# A nanobody interface on a DUF503 domain-containing protein

A phenylalanine at the end of a helix was the most distinctive residue of this site on the DUF503 domain-containing protein from an Omnitrophica bacterium. The starting nanobody (VHH) surrounded its ring with side chains from the framework and all three CDR loops.

Target sequence: MFIGYLKVDIYIPYCHSLKEKRQIIARIKERLRNKFNVSVAEKPSDKWQRSELSFVCVNYTKSCLDEIMLKIEEYIRFHNDLHILDTQKEIL

Starting nanobody: QVQLVETGGGLVQAGGSLRLSCAASGSVSSINKVGWFRQAPGKEREFVATIEWRGGSTYYADSVKGRFTISRDNGKNMVYLQMHSLKPEDTAIYYCAALSEDPDDPSYFEIYWGQGTQVTVSS

Folding the sequences together gives this model.
Amino acid sequence: MFIGYLKVDIYIPYCHSLKEKRQIIARIKERLRNKFNVSVAEKPSDKWQRSELSFVCVNYTKSCLDEIMLKIEEYIRFHNDLHILDTQKEIL
Amino acid sequence: QVQLVETGGGLVQAGGSLRLSCAASGSVSSINKVGWFRQAPGKEREFVATIEWRGGSTYYADSVKGRFTISRDNGKNMVYLQMHSLKPEDTAIYYCAALSEDPDDPSYFEIYWGQGTQVTVSS
Repeated sequence: MFIGYLKVDIYIPYCHSLKEKRQIIARIKERLRNKFNVSVAEKPSDKWQRSELSFVCVNYTKSCLDEIMLKIEEYIRFHNDLHILDTQKEIL
Repeated sequence: QVQLVETGGGLVQAGGSLRLSCAASGSVSSINKVGWFRQAPGKEREFVATIEWRGGSTYYADSVKGRFTISRDNGKNMVYLQMHSLKPEDTAIYYCAALSEDPDDPSYFEIYWGQGTQVTVSS
């Protein structure tokens, strides 16, 4: 059994409030949780133009974890109003 | 189901230009966004550009801003990547991808991929 961990640091240049950030991030989290068997959390922050999301998933195959983490990153990159600043990936 | 076919790849000298084309067919009404990604040998596939299918808004990776233009032909289900000022580091397989979403069903999205087209930039 392997554990996949993905952390994504996101810049949201056109976000103007914590309420607006919360709505944007909630939609992304909901779709990713529904599509993949992952747990997702956002780091608490009062910075409305930044979001740090962490994803965790389990699988018996390392390649499946790599694929899931790649698909999560690609989905986020399709959002024109979000910029990925950094990613951290680990398989444990 | 969405099917994507890329064309326009090839060999070009540094500083040159290429135009990639992506033809979408099948259930194209479900497409929300189309993007270009690329993968160099030994590297993970990386984002290049996206365009909203209906709204036309575009976004670019920092490494290609000012050199690449993504565009769409409204009547032909075609998306293009015009590449100028090409560099050897732009050498990669370029993939067209389509994101299908249902705004009324939070569990539904799919990303469909083309087979890729090779771009080689010689110095």

Every structure and outcome here was computed, and none was measured in an assay. Residues are numbered sequentially along each chain, without an antibody numbering scheme.

That phenylalanine, target F78, shared a helix with E74, Y75 and R77, followed by a loop running from H79 to L82. A second target helix presented R27, R31, N34 and K35. Each round mutated the reference, meaning the best nanobody so far, and mutations were kept only if they improved predicted binding.

## CDR3 and the helical face

Round 1 introduced I111A in CDR3, where the isoleucine had rested against target E74 and F78. The variant was predicted to bind far worse, and it could not be placed reliably on the target. Alanine probably left a gap where the larger, branched side chain had covered the ring.

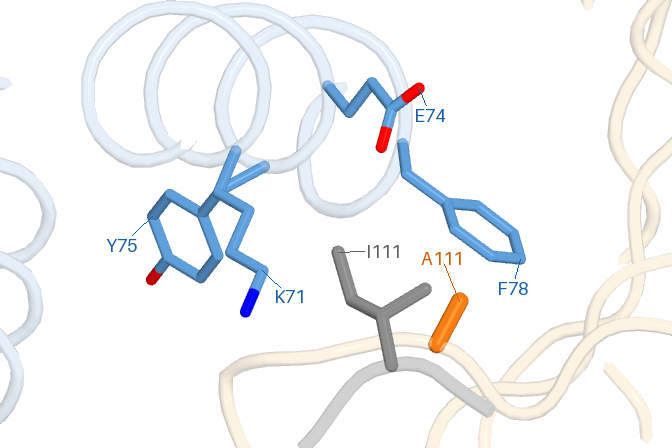
I111A near target E74, Y75 and F78, with the old side chain in gray, the new one in orange and target residues in blue. In every panel, a dashed line is a polar contact in that particular model; the text goes by what most predictions agree on, which may be fewer bonds.

Round 2 combined A98V/E101D. Binder A98 had only grazed target F78, while binder E101 lay against target R31 and formed a salt bridge with it. Predicted binding was much worse, with no trustworthy model of the complex. Valine may have crowded the base of CDR3, or aspartate may have been too short, but their effects could not be separated.

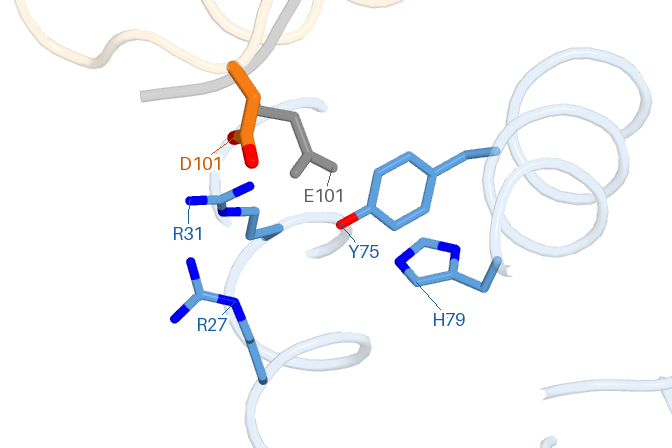
E101D laid onto the earlier design's pose, beside target R27, R31, Y75 and H79.

Y108N, in round 3, replaced a CDR3 tyrosine that had scarcely reached target R31. The variant was predicted to bind about as well as the reference. Asparagine found no lasting partner, while binder P106 and S107 gained contact with target R31 and a few other contacts lapsed. The tyrosine seemed dispensable in this arrangement.

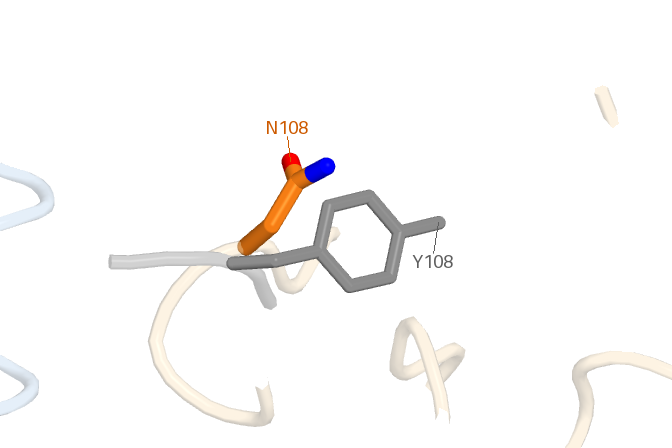
Y108N, with no target residue near enough to be drawn.

In round 4, L99Q altered a CDR3 leucine lying against target Y75 and F78. Predicted binding was essentially unchanged. The nanobody shifted, and glutamine left Y75 but kept F78 and hydrogen-bonded to target N80. Binder K33 gained bonds to the target backbone at R77, H79 and L82, while binder T50 lost its contacts with F78 and N80. These exchanges may have cancelled out.

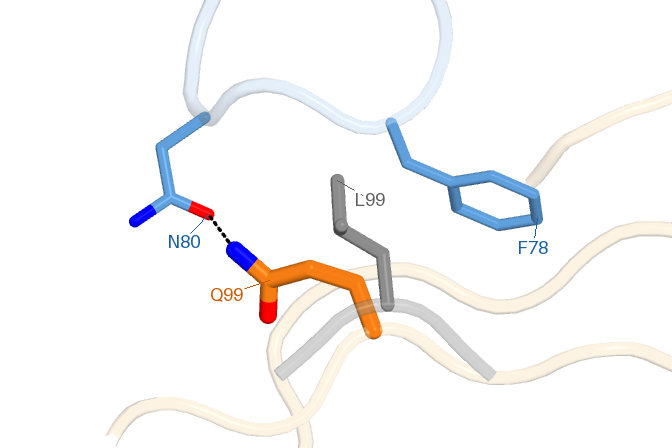
L99Q beside target F78 and N80, with the old binder laid onto the new pose.

## CDR2 and the CDR3 contacts near target R31

Round 5 tested T58P at a CDR2 position that just brushed target N80. This made no appreciable difference to predicted binding. Proline remained equally peripheral, suggesting that the position contributed little and could tolerate a more rigid backbone.

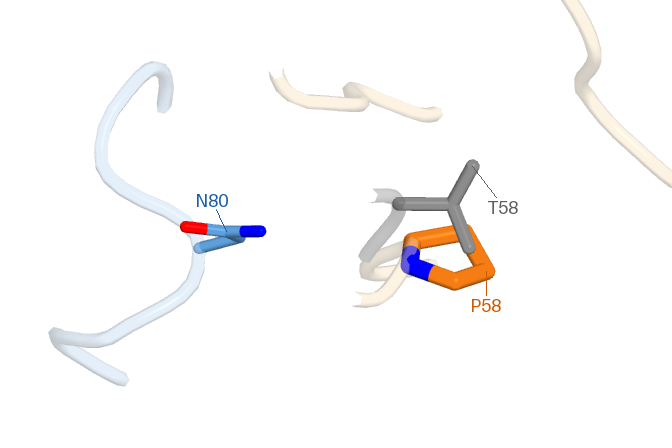
T58P beside target N80.

E101W/D105L followed in round 6, replacing the glutamate paired with target R31 and an aspartate at the fringe of the same arginine. The pair was predicted to bind worse. Tryptophan still lay against R31 but could form no salt bridge, and leucine made no steady contact. Removing negative charge near an arginine plausibly hurt, although neither mutation was tested alone.

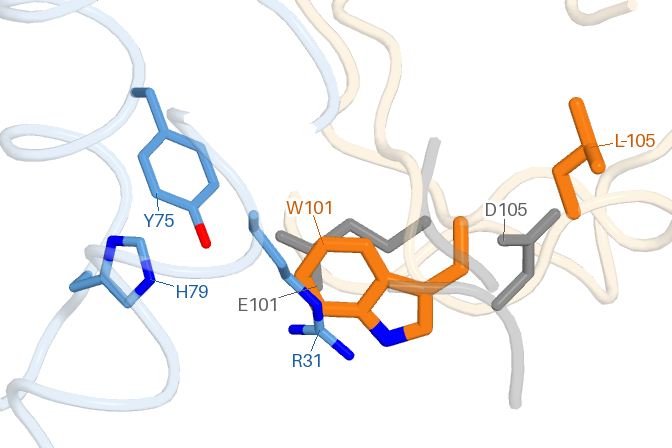
E101W/D105L near target R31, Y75 and H79.

Round 7 made F109Q. This CDR3 phenylalanine had nestled among target R31, L32, K35, F36 and Y75, with its backbone hydrogen-bonded to K35. The prediction was for far worse binding, and no dependable pose emerged. A flexible, polar glutamine was probably a poor substitute for an aromatic ring between the two helices.

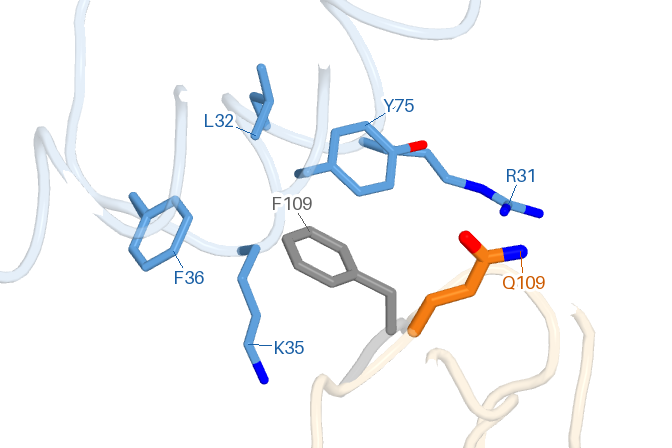
F109Q laid onto the earlier design's pose, among target R31, L32, K35, F36 and Y75.

## The surroundings of target F78

The starting nanobody was still the reference in round 8, which paired V34D/L99P. Binder V34, in CDR1, had been marginal to target F78, whereas binder L99 contacted both Y75 and F78. The variant was predicted to bind better and became the reference.

Aspartate stayed marginal, and proline kept only the F78 contact. The nanobody shifted, with binder K33 gaining bonds to the target backbone at R77, H79 and L82 as binder T50 and S57 released target N80. L99Q had produced the same K33 bonds without benefit, so they were unlikely to be the whole explanation. Proline may have stiffened CDR3 in a suitable shape, but this round did not isolate it.

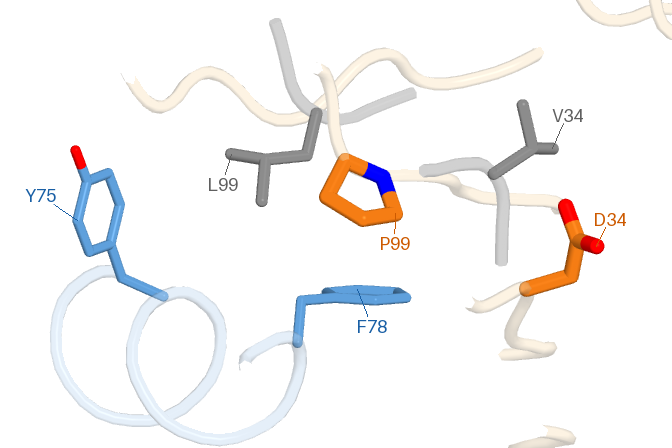
V34D/L99P beside target Y75 and F78.

Round 9 changed the newly installed aspartate, still at the edge of target F78, with D34M. Predicted binding became far worse. Methionine hardly touched the ring either, but binder E44 lost its salt bridge to target K89, and binder E52 its hydrogen bond to the target D81 backbone. The longer side chain may have disturbed the nanobody's own packing.

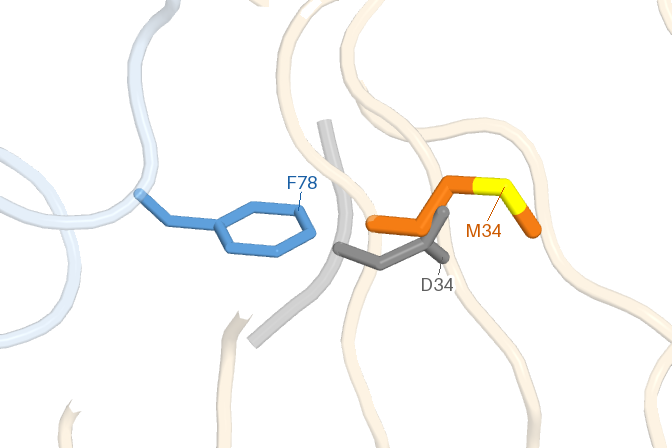
D34M beside target F78.

K33N, in round 10, shortened the CDR1 lysine that lay along target F78 and bonded to the backbone of R77, H79 and L82. This variant was predicted to bind much worse. Asparagine retained the R77, H79 and F78 contacts and added a main-chain bond to F78, but it missed L82, and binder E52 lost its bond to target D81. Lysine's reach and charge probably suited the carbonyl oxygens exposed at the helix end.

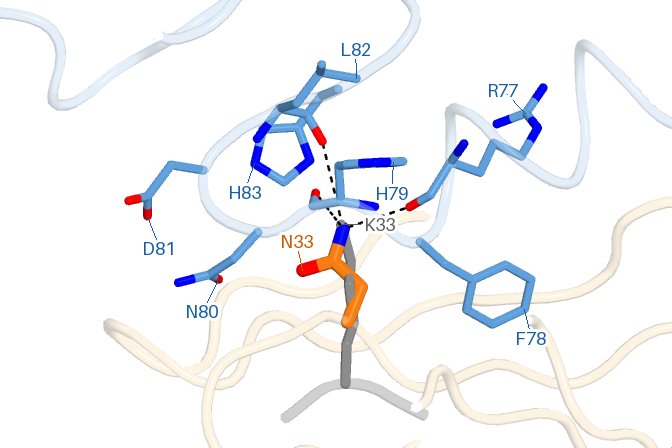
K33N beside the target segment from R77 to H83.

Round 11 combined K33A/G35V, altering the same lysine and a binder glycine that skirted target F78. The outcome was far worse predicted binding, with no reliable placement. Alanine could not supply the lysine's side-chain hydrogen bonds, and valine may have crowded the ring, so either could have been responsible.

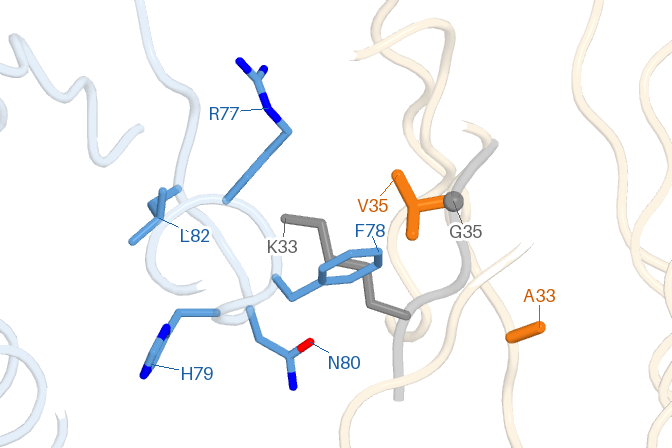
K33A/G35V laid onto the earlier design's pose, near target R77, F78, H79, N80 and L82.

In round 12, E52Y replaced the CDR2 glutamate that bonded to the backbone of target D81 despite the like charge nearby. The tyrosine variant was predicted to bind far worse. Its ring settled against target Y14 and N80, and binder N32 also met N80, but the backbone bond was gone. That bond apparently mattered more than added packing or relief of repulsion.

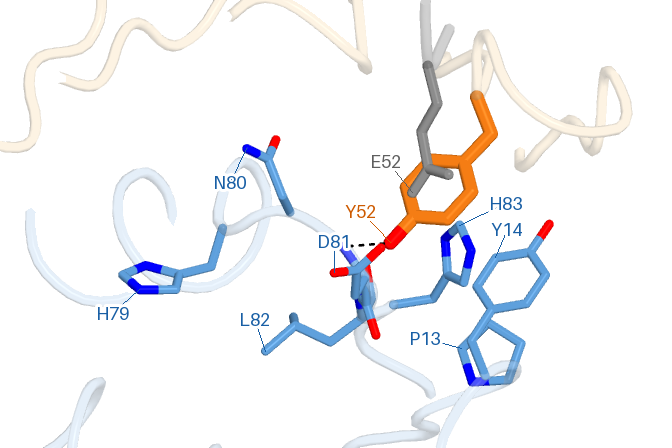
E52Y near target Y14, N80 and D81.

Round 13 introduced A97N at the base of CDR3, where the alanine sat directly against target F78. Much worse binding was predicted, and the complex could not be modelled with confidence. There was probably too little room for a larger, polar group beside the ring.

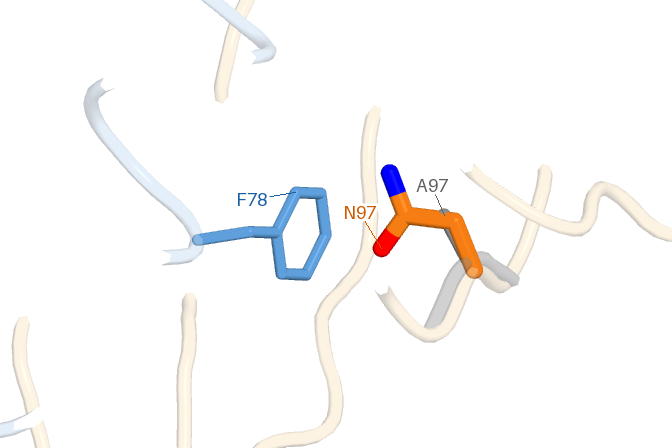
A97N laid onto the earlier design's pose, beside target F78.

R54Y/F109G made up round 14. Binder R54, in CDR2, had only fleeting contact with target D81. Binder F109 now lay against target R31, Y75, F78 and H79, its backbone bonded to Y75. Together the mutations were predicted to bind far worse and gave no credible pose. Loss of the phenylalanine was the likelier cause, given F109Q, although R54Y may have contributed.

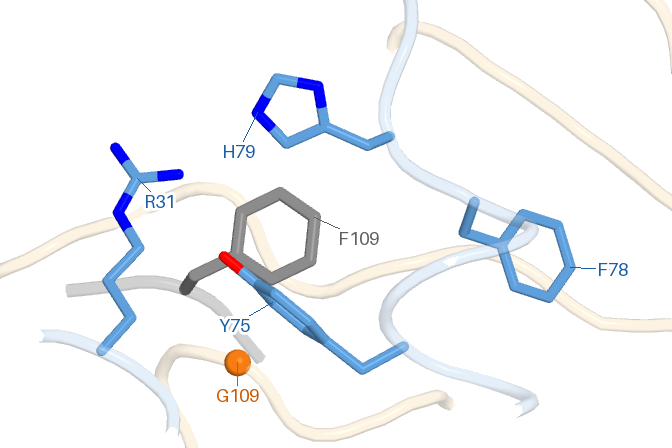
F109G among target R31, Y75, F78 and H79.

## The loops around target R31 and N80

Round 15 applied S107G to a CDR3 serine in glancing contact with target E30, R31 and N34. The variant was predicted to bind better and replaced the reference. The glycine backbone hydrogen-bonded to target R27 and R31, and binder Y108 engaged target R31 and N34. Glycine's flexibility probably let the loop turn its main chain toward the arginines. The gain came despite losing the salt bridge between binder E101 and target R31, so that pairing was apparently not essential.

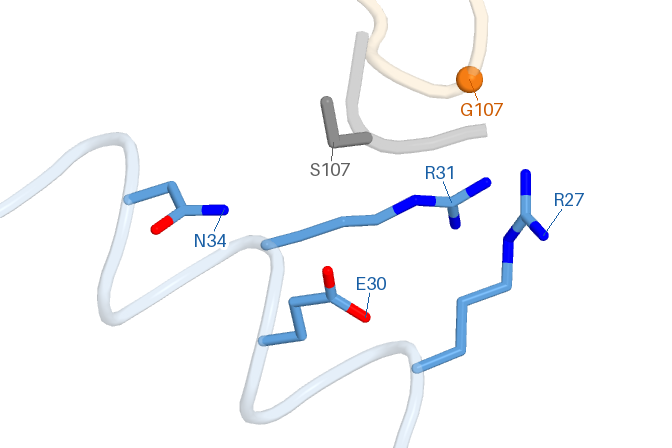
S107G near target R27, E30, R31 and N34.

D34V, in round 16, restored the original valine in place of the aspartate bordering target F78. Predicted binding was better, and this variant became the reference. Valine remained at the margin, but binder N32 and D102 gained hydrogen bonds to target N80, and the binder P103 backbone bonded to target R31. A compact hydrophobic residue may have supported the loops better than aspartate or the longer methionine. The result also suggested that L99P had supplied the gain in round 8.

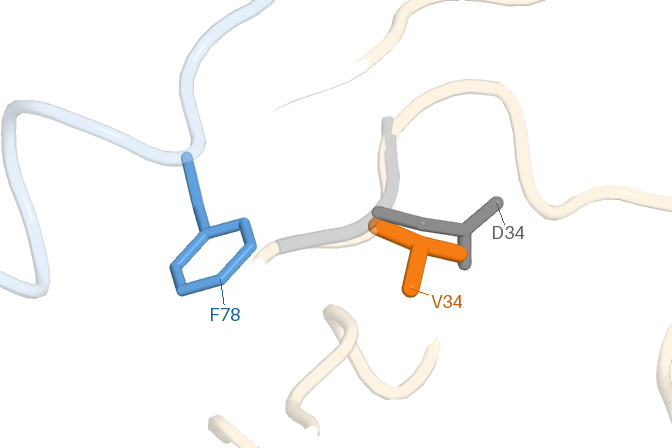
D34V beside target F78.

Round 17 tested E52V at the glutamate still bonded to the target D81 backbone. The change was predicted to make binding far worse. Valine held no stable contact, and binder D102, P103 and D104 lost interactions with target N80, H79 and R27, respectively. As with tyrosine, losing the backbone bond seemed to outweigh removing the like charge.

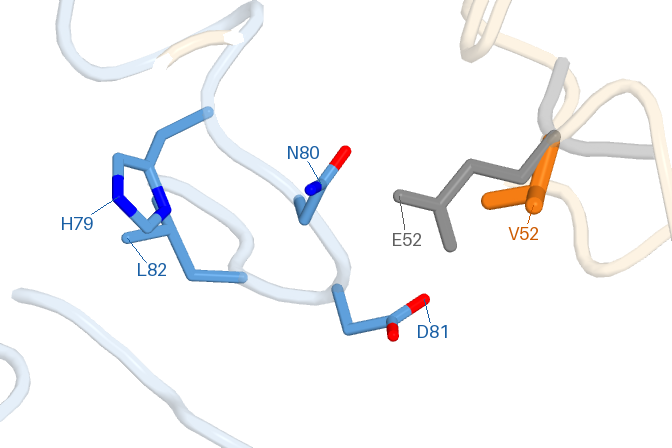
E52V near target H79, N80, D81 and L82.

In round 18, N32D/P103D changed a CDR1 asparagine bonded to target N80 and a CDR3 proline that lay against target H79 and N80, its backbone bonded to R27 and R31. The variant was predicted to bind much worse. Binder D32 kept the N80 bond, but D103 lost steady contact, and its neighbours D102 and D104 lost hydrogen bonds. Replacing proline with another acid may have unsettled this already acidic loop, though N32D could not be excluded.

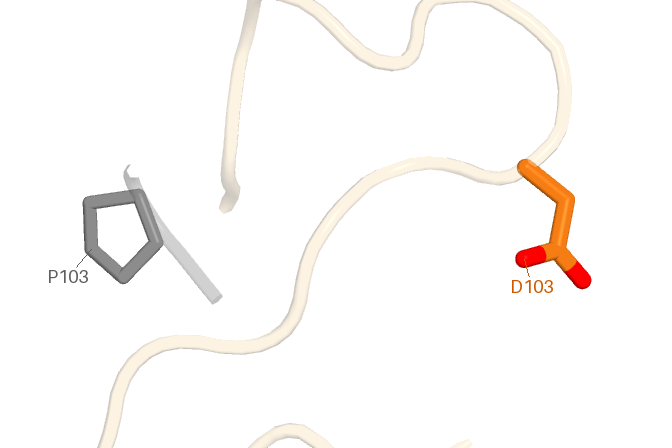
P103D with the old binder laid onto the new pose and no target residue near enough to be drawn.

## What the target wants from a binder

The best design came from round 16 and differed from the start only by L99P/S107G. It had a confidently modelled interface and was predicted to bind far better than the starting nanobody.

Final nanobody: QVQLVETGGGLVQAGGSLRLSCAASGSVSSINKVGWFRQAPGKEREFVATIEWRGGSTYYADSVKGRFTISRDNGKNMVYLQMHSLKPEDTAIYYCAAPSEDPDDPGYFEIYWGQGTQVTVSS

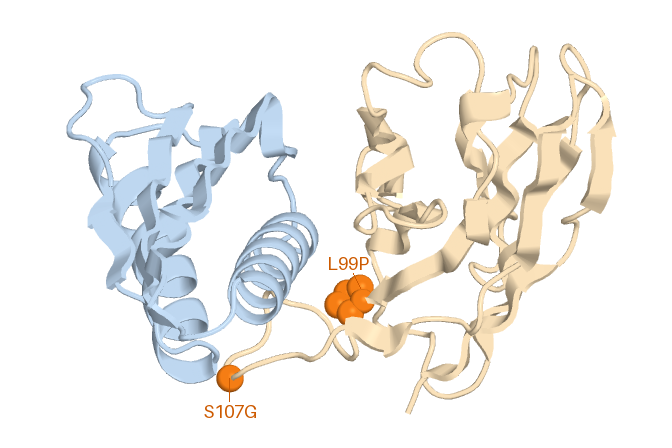
The whole final complex, with the target in pale blue, the binder in pale orange and side chains that differ from the start as orange spheres.

The predictions favored a close, nonpolar enclosure for target F78 and Y75: an aromatic ring at binder position 109, a substantial aliphatic side chain at 111, a small alanine at 97 and, probably, proline at 99. Valine at binder position 34 appeared to support this arrangement indirectly.

At the helix end, they favored polar side chains able to reach the target backbone, with binder K33 serving R77, H79 and L82, and binder E52 serving D81. Target R27 and R31 were best met by the CDR3 main chain, helped by glycine at 107 and possibly proline at 103. Framework salt bridges, from binder R45 to target E74 and binder E44 to target K89, persisted in the best design but were never tested by mutation.

The predictions disfavored shrinking the hydrophobic contacts, putting polar groups at binder positions 97 or 109, shortening K33, lengthening residue 34, and giving up the backbone bond of E52 merely to remove a like charge.